Side-chain swaps in a nanobody against a helix-turn-helix transcriptional regulator

A phenylalanine ends the chain of the target, a helix-turn-helix transcriptional regulator from Paenibacillaceae, and its ring lay within the site covered by a 113-residue nanobody. All structures and changes in binding described here were predicted, and none was measured.

Target sequence: MLGHVLIPENIGSTGSPDALTHAEREVLQLLAKEKTNKEIALELAISQRTVEYHLASINQKLGVKTRIGAIVKGFELGLLF

Starting nanobody: QVQLQESGGGLVQAGGSLRLSCAASGNIRFIIRVGWYRQAPGKEREFVAAIGRSGGTFYADSVKGRFTISRDNAKNTVYLQMNSLKPEDTAVYYCASGPREYWGQGTQVTVSS

Here is the predicted structure of the unmutated complex.
């Protein structure tokens, strides 16, 4: 039954980097360019509150606590170069 | 379009120091960041450190406090100063540029106990 293997056990429970959405990846790229939340919001045409929600989600999914931690993890996982 | 050349690797005893250099040439305006990665035998390539155009630095936890990345813009060269070296730092070290991915050929660092 192909439908019963929809979500591998290790995805979503360990902060898998494969779980980043397109918007989250865009935010991470701009974070690594040393952009502020305001600059990210302006570039992506979204609110600063939305940027904050994306950063929180990125931190959770990558298992990190800080924006520097998110950037370092992005390099470690090949999400950034 | 971009060429990266590493140098400065070698054999060193634990506790010692080495400085790696990454010289960039070609269309260097494509380079926003330069980073160091390493690959030990039988392991995947892992991130070590990076320096951005604005001078911000980023380090893997395993090297924080021991390694320092820096840049000499006049020479288009990024340096990795490696202090307090440990046998687990033994690897081939590569420099890479981003966000467009260009890689050097690597330089061997061997840390003996």
């Amino acid at each position: 039954m192909l439908g019963h293997v929809l979500i591998p056990e290790n995805i979503g429970s360990t902060g898998s980097p494969d779980a980043l959405t397109h918007a989250e990846r865009e935010v991470l790229q701009l974070l690594a360019k040393e952009k502020t939340n305001k600059e990210i919001a302006l570039e992506l045409a979204i609110s600063q509150r939305t940027v904050e929600y994306h950063l929180a989600s990125i931190n959770q999914k990558l298992g990190v606590k800080t924006r520097i931690g998110a950037i370092v993890k992005g390099f470690e996982l090949g999400l950034l170069f | 379009q971009v060429q990266l050349q590493e140098s400065g690797g070698g054999l060193v005893q634990a506790g010692g120091s080495l400085r790696l250099s990454c010289a960039a040439s070609g269309n260097i305006r494509f380079i926003i960041r330069v980073g160091w990665y390493r690959q030990a035998p039988g392991k995947e390539r892992e991130f070590v450190a990076a320096i951005g155009r604005s001078g911000g630095t980023f380090y893997a936890d395993s090297v924080k406090g021991r390694f320092t990345i820096s840049r000499d813009n006049a020479k288009n060269t990024v340096y990795l100063q490696m202090n307090s070296l440990k046998p687990e730092d033994t690897a081939v070290y590569y420099c890479a540029s981003g966000p467009r991915e260009y890689w050097g050929q690597g330089t061997q660092v061997t840390v003996s106990s």

Numbering runs sequentially along each chain and follows no antibody scheme. At the start, nanobody residues Y37 and W103 in the framework and E101 in CDR3 lay against the target's terminal F81. On a nearby target helix, framework F47 covered V72, F75 and E76, while in CDR2, A50 met F75 and F58 spanned I68, I71 and F75. R33 in CDR1 rested on target F75 and hydrogen-bonded to the backbone of F81. Each step made one swap in the parent sequence, the best nanobody up to that point.

For E101→G in CDR3, predicted binding to the target was lower. The glutamate had rested against target F81, and with glycine the nanobody could not be placed reliably. Losing the side chain probably removed that support and loosened the loop. The swap was dropped.

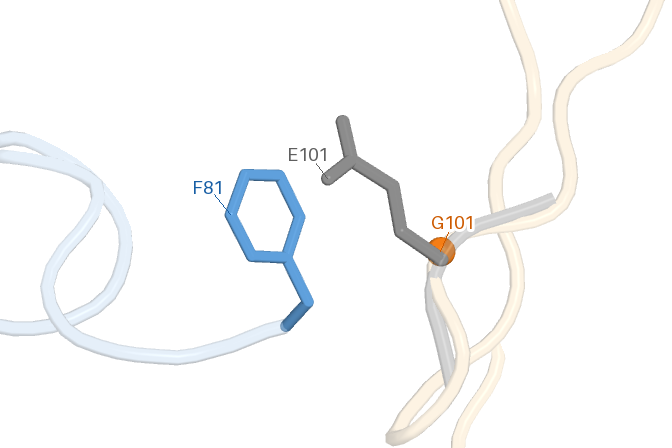
E101→G beside target F81, with the old side chain in gray, the new residue in orange and the target in blue. Throughout, dashed lines are the polar contacts of just the one model drawn; the text counts only contacts that most of the models share.

I32→E in CDR1 was evaluated next, and the predicted effect on binding was favorable. The isoleucine had made no consistent contact, whereas the glutamate grazed target K33, and nanobody R33 gained contact with target F81. A negative charge near the lysine may have helped, although the contact was faint. This variant became the parent sequence.

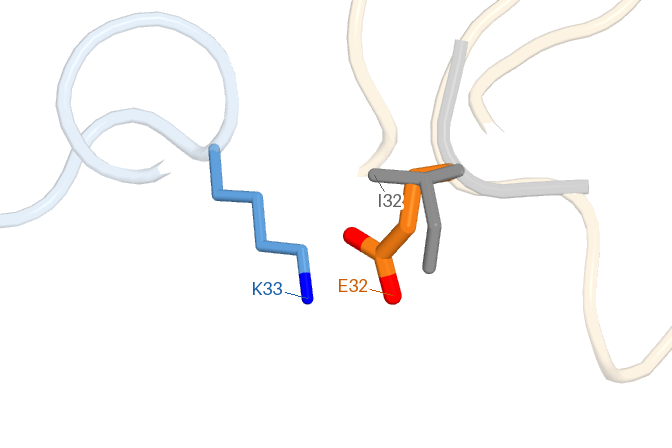
I32→E beside target K33.

Binding after P99→G in CDR3 was predicted to be sharply reduced. The proline had only brushed target F81, yet the glycine variant gave no dependable model of the complex. Proline restricts the backbone and glycine frees it, so loop shape may have mattered more than the contact. P99 was kept.

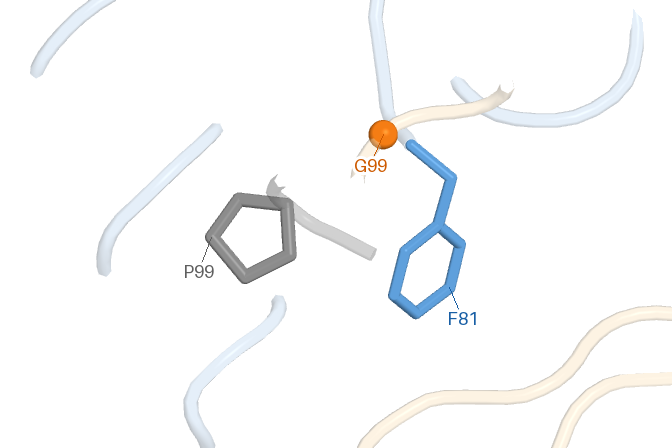
P99→G beside target F81.

Taken on its own, F58→N in CDR2 appeared to strongly disfavor modelled binding. The ring had covered target I68, I71 and F75, and no convincing bound arrangement emerged without it. A small polar amide was presumably a poor match for this hydrophobic surface, and the swap was discarded.

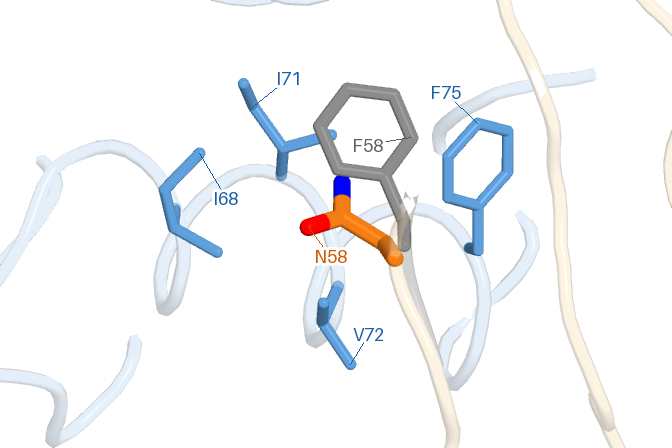
F58→N with target I68, I71, V72 and F75.

When F58→I was introduced instead, the predicted complex was much weaker. Isoleucine kept the position nonpolar, but the nanobody's placement was again uncertain. Bridging target I68, I71 and F75 seemed to require more than hydrophobicity, perhaps the reach and flat face of a ring. The parent sequence stood.

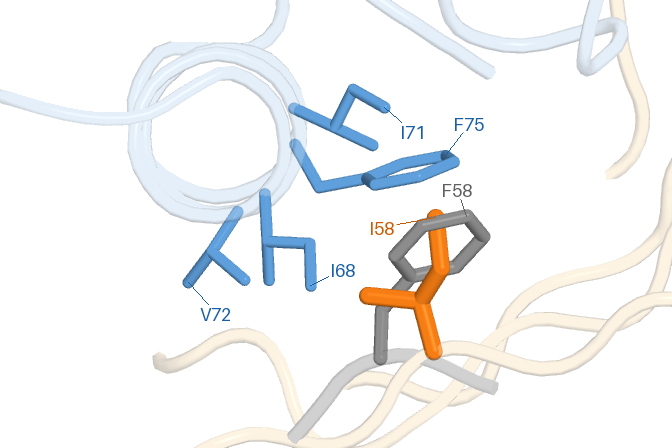
F58→I with target I68, I71, V72 and F75.

For P99→I, computed binding was far lower. The light touch on target F81 gave way to an unresolved binding mode. A bulkier hydrophobic side chain did not stand in for proline, which fitted a role in shaping CDR3, and proline stayed.

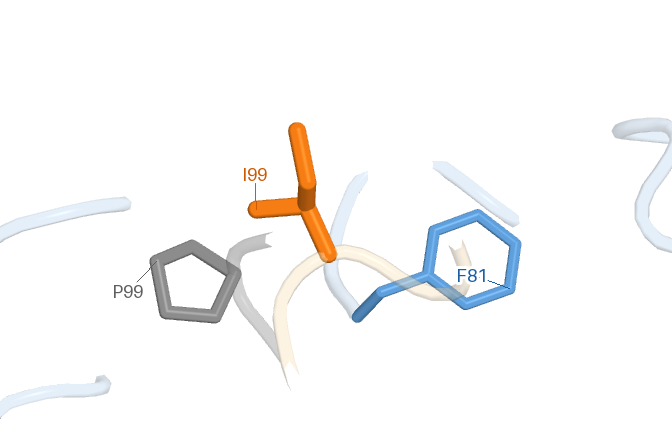
P99→I beside target F81.

R33→T in CDR1 was assessed for its effect on binding, and the prediction was strongly unfavorable. The arginine had lain along target F75 and F81 while hydrogen-bonding to the F81 backbone. Threonine was probably too short to do both, and the variant, which had no reliable placement, was set aside.

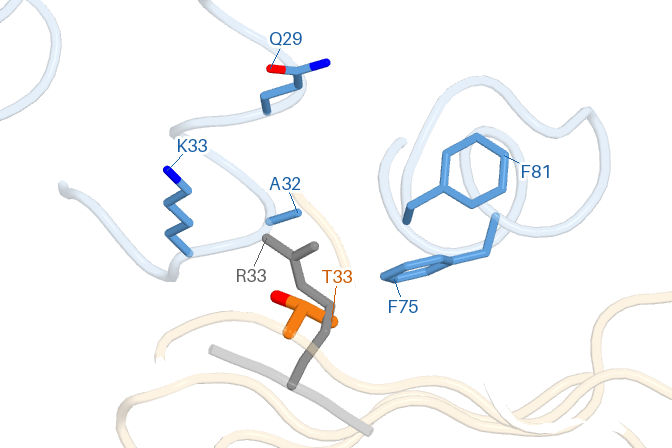
R33→T with target Q29, A32, K33, F75 and F81.

Binding after R33→I was also expected to be greatly reduced. The nanobody sat differently, with the isoleucine against target E34, I68 and I71 and its backbone hydrogen-bonded to E34. These contacts apparently did not make up for the arginine's hold on target F75 and F81, so R33 was retained.

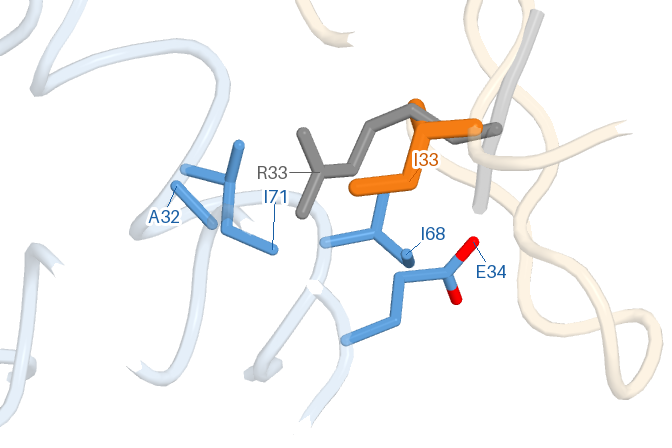
R33→I with target A32, E34, I68 and I71.

By itself, S54→N in CDR2 appeared neutral for predicted binding. Both residues hydrogen-bonded to target E34 through their own backbone, which plausibly explained why one small polar side chain served as well as another. The parent sequence kept its serine.

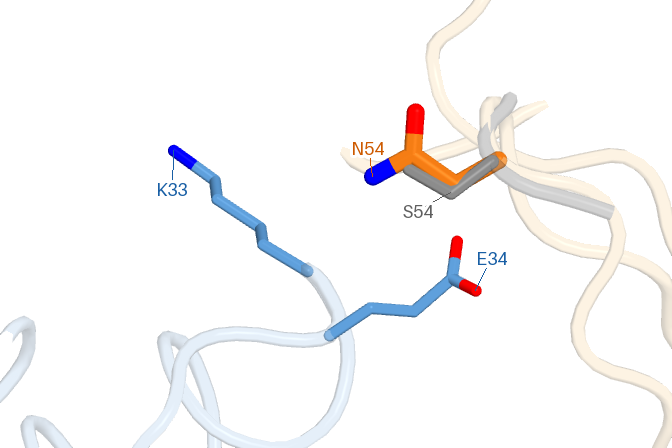
S54→N with target K33 and E34.

When E101→T was introduced, the modelled complex was far weaker. Where glutamate had leaned on target F81, threonine left the binding geometry in doubt. Together with the glycine result, this suggested a need for glutamate's length or charge, without distinguishing the two. The swap was not kept.

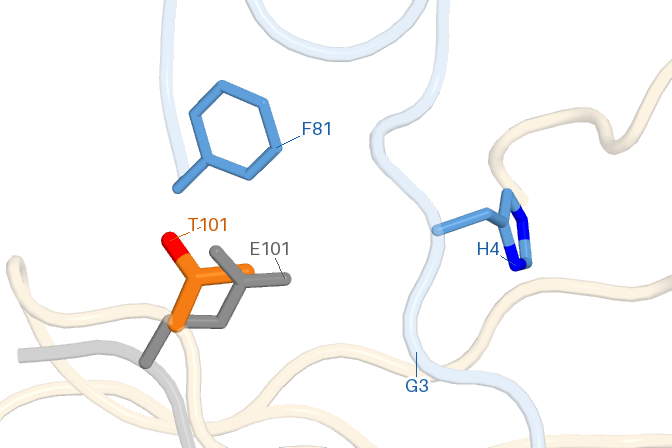
E101→T with target G3, H4 and F81.

For E32→D in CDR1, predicted binding held about steady. The shorter aspartate kept the negative charge but lost the faint contact with target K33. The earlier gain here may therefore have come from charge, or from removing isoleucine, more than from direct contact. E32 remained in the parent sequence.

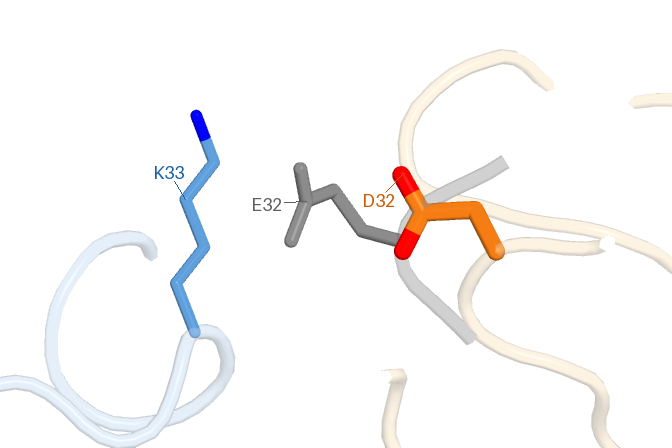
E32→D beside target K33.

P99→R was evaluated, and the computed effect on binding was markedly unfavorable. Proline's glancing contact with target F81 was exchanged for a complex that could not be modelled with confidence. A long charged side chain had fared like glycine and isoleucine, again pointing to backbone restraint, and it was rejected.

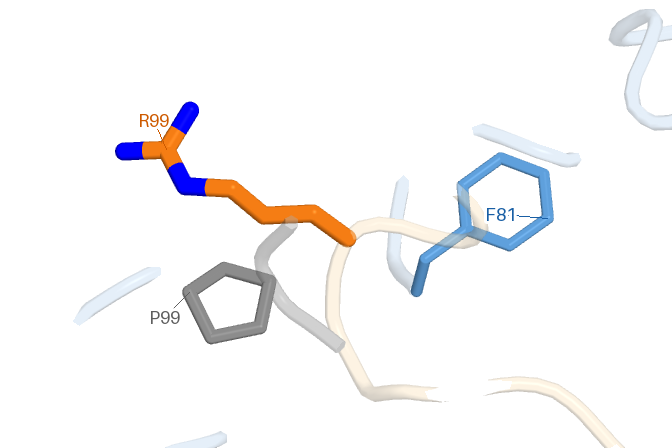
P99→R beside target F81.

Binding after A96→F in CDR3 was predicted to be greatly improved. The alanine had made no lasting contact, but the new ring reached both F75 and F81 of the target, probably filling vacant space beside these aromatic residues. Nanobody E32 also settled against target K33, and nanobody Y37 gained a hydrogen bond to the backbone of target F75. The variant, carrying E32 and F96, became the parent sequence.

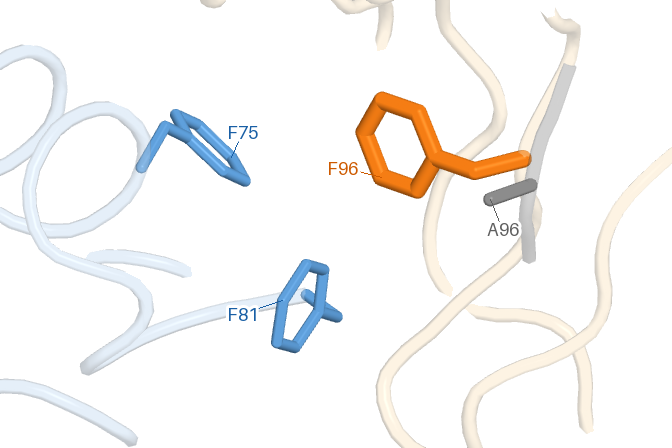
A96→F with target F75 and F81.

Taken alone in this new parent, P99→A appeared to disfavor predicted binding heavily. Proline had still only skimmed target F81, and alanine yielded no trustworthy placement. So slight a contact did not explain the loss, and the presumed need for a restrained loop persisted even with F96 present. The swap was dropped.

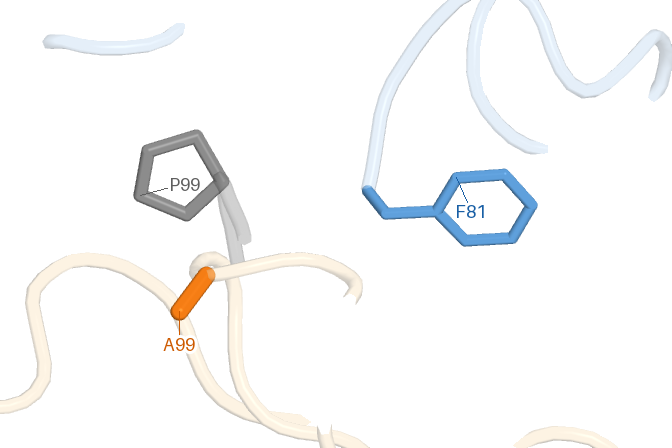
P99→A beside target F81.

When S54→R was introduced in CDR2, the predicted complex was tighter. Arginine kept the backbone hydrogen bond to target E34, lay against that residue, added a hydrogen bond to its backbone and formed a salt bridge with target E39. The backbone of nanobody R53 also gained a hydrogen bond to target E34. These additions seemed to outweigh the nearby positive charge of target K35, and R54 joined the parent sequence.

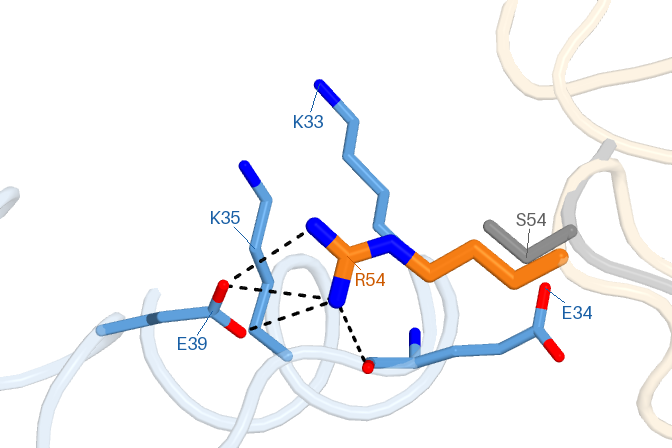
S54→R with target K33, E34, K35 and E39.

For F58→M, modelled binding was much lower. Methionine still met target I71 and F75 and picked up V72, but it lost I68. A flexible chain apparently could not cover this surface as the rigid ring had, and F58 was kept.

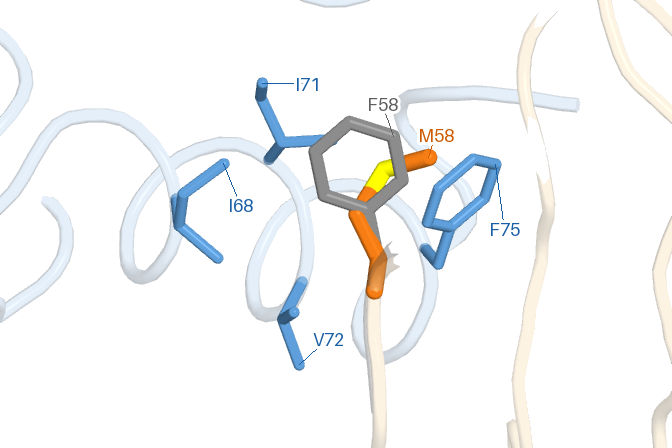
F58→M with target I68, I71, V72 and F75.

The best design overall combined I32→E, S54→R and A96→F. Its interface was modelled with confidence, and its predicted binding was far better than that of the starting nanobody.

Final nanobody: QVQLQESGGGLVQAGGSLRLSCAASGNIRFIERVGWYRQAPGKEREFVAAIGRRGGTFYADSVKGRFTISRDNAKNTVYLQMNSLKPEDTAVYYCFSGPREYWGQGTQVTVSS

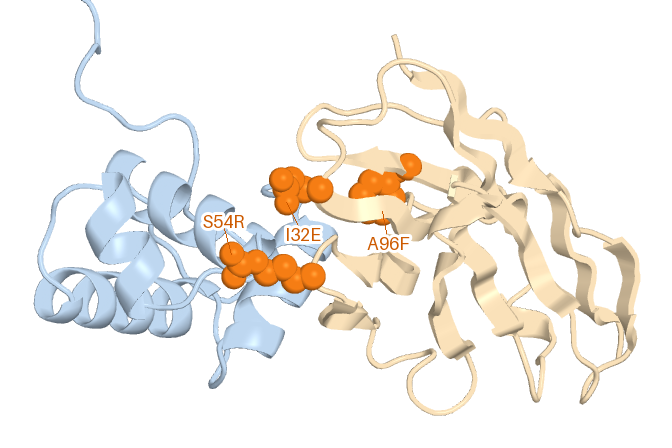
The final complex, with the target in pale blue, the nanobody in pale orange and the side chains changed by I32→E, S54→R and A96→F as orange spheres.

The predictions favored a binder that enclosed target F75 and F81 with large, mostly aromatic side chains. Phenylalanine at nanobody position 96 reached both and gave the largest gain, and R33 combined contact with both rings and a hydrogen bond to the target backbone. Nanobody Y37, F47, A50 and W103 also lined this surface but were never varied. Position 58 did best with phenylalanine across target I68, I71 and F75, and CDR3 did best with proline at 99 and glutamate at 101. At the polar edge of the site, the models preferred an acidic residue at nanobody position 32, near target K33, and an arginine at 54 that could reach target E34 and E39.

The predictions argued against shortening nanobody R33 or E101, against trading the F58 ring even for a hydrophobic aliphatic chain, and against replacing P99, which made little contact with the target yet tolerated none of the swaps tried.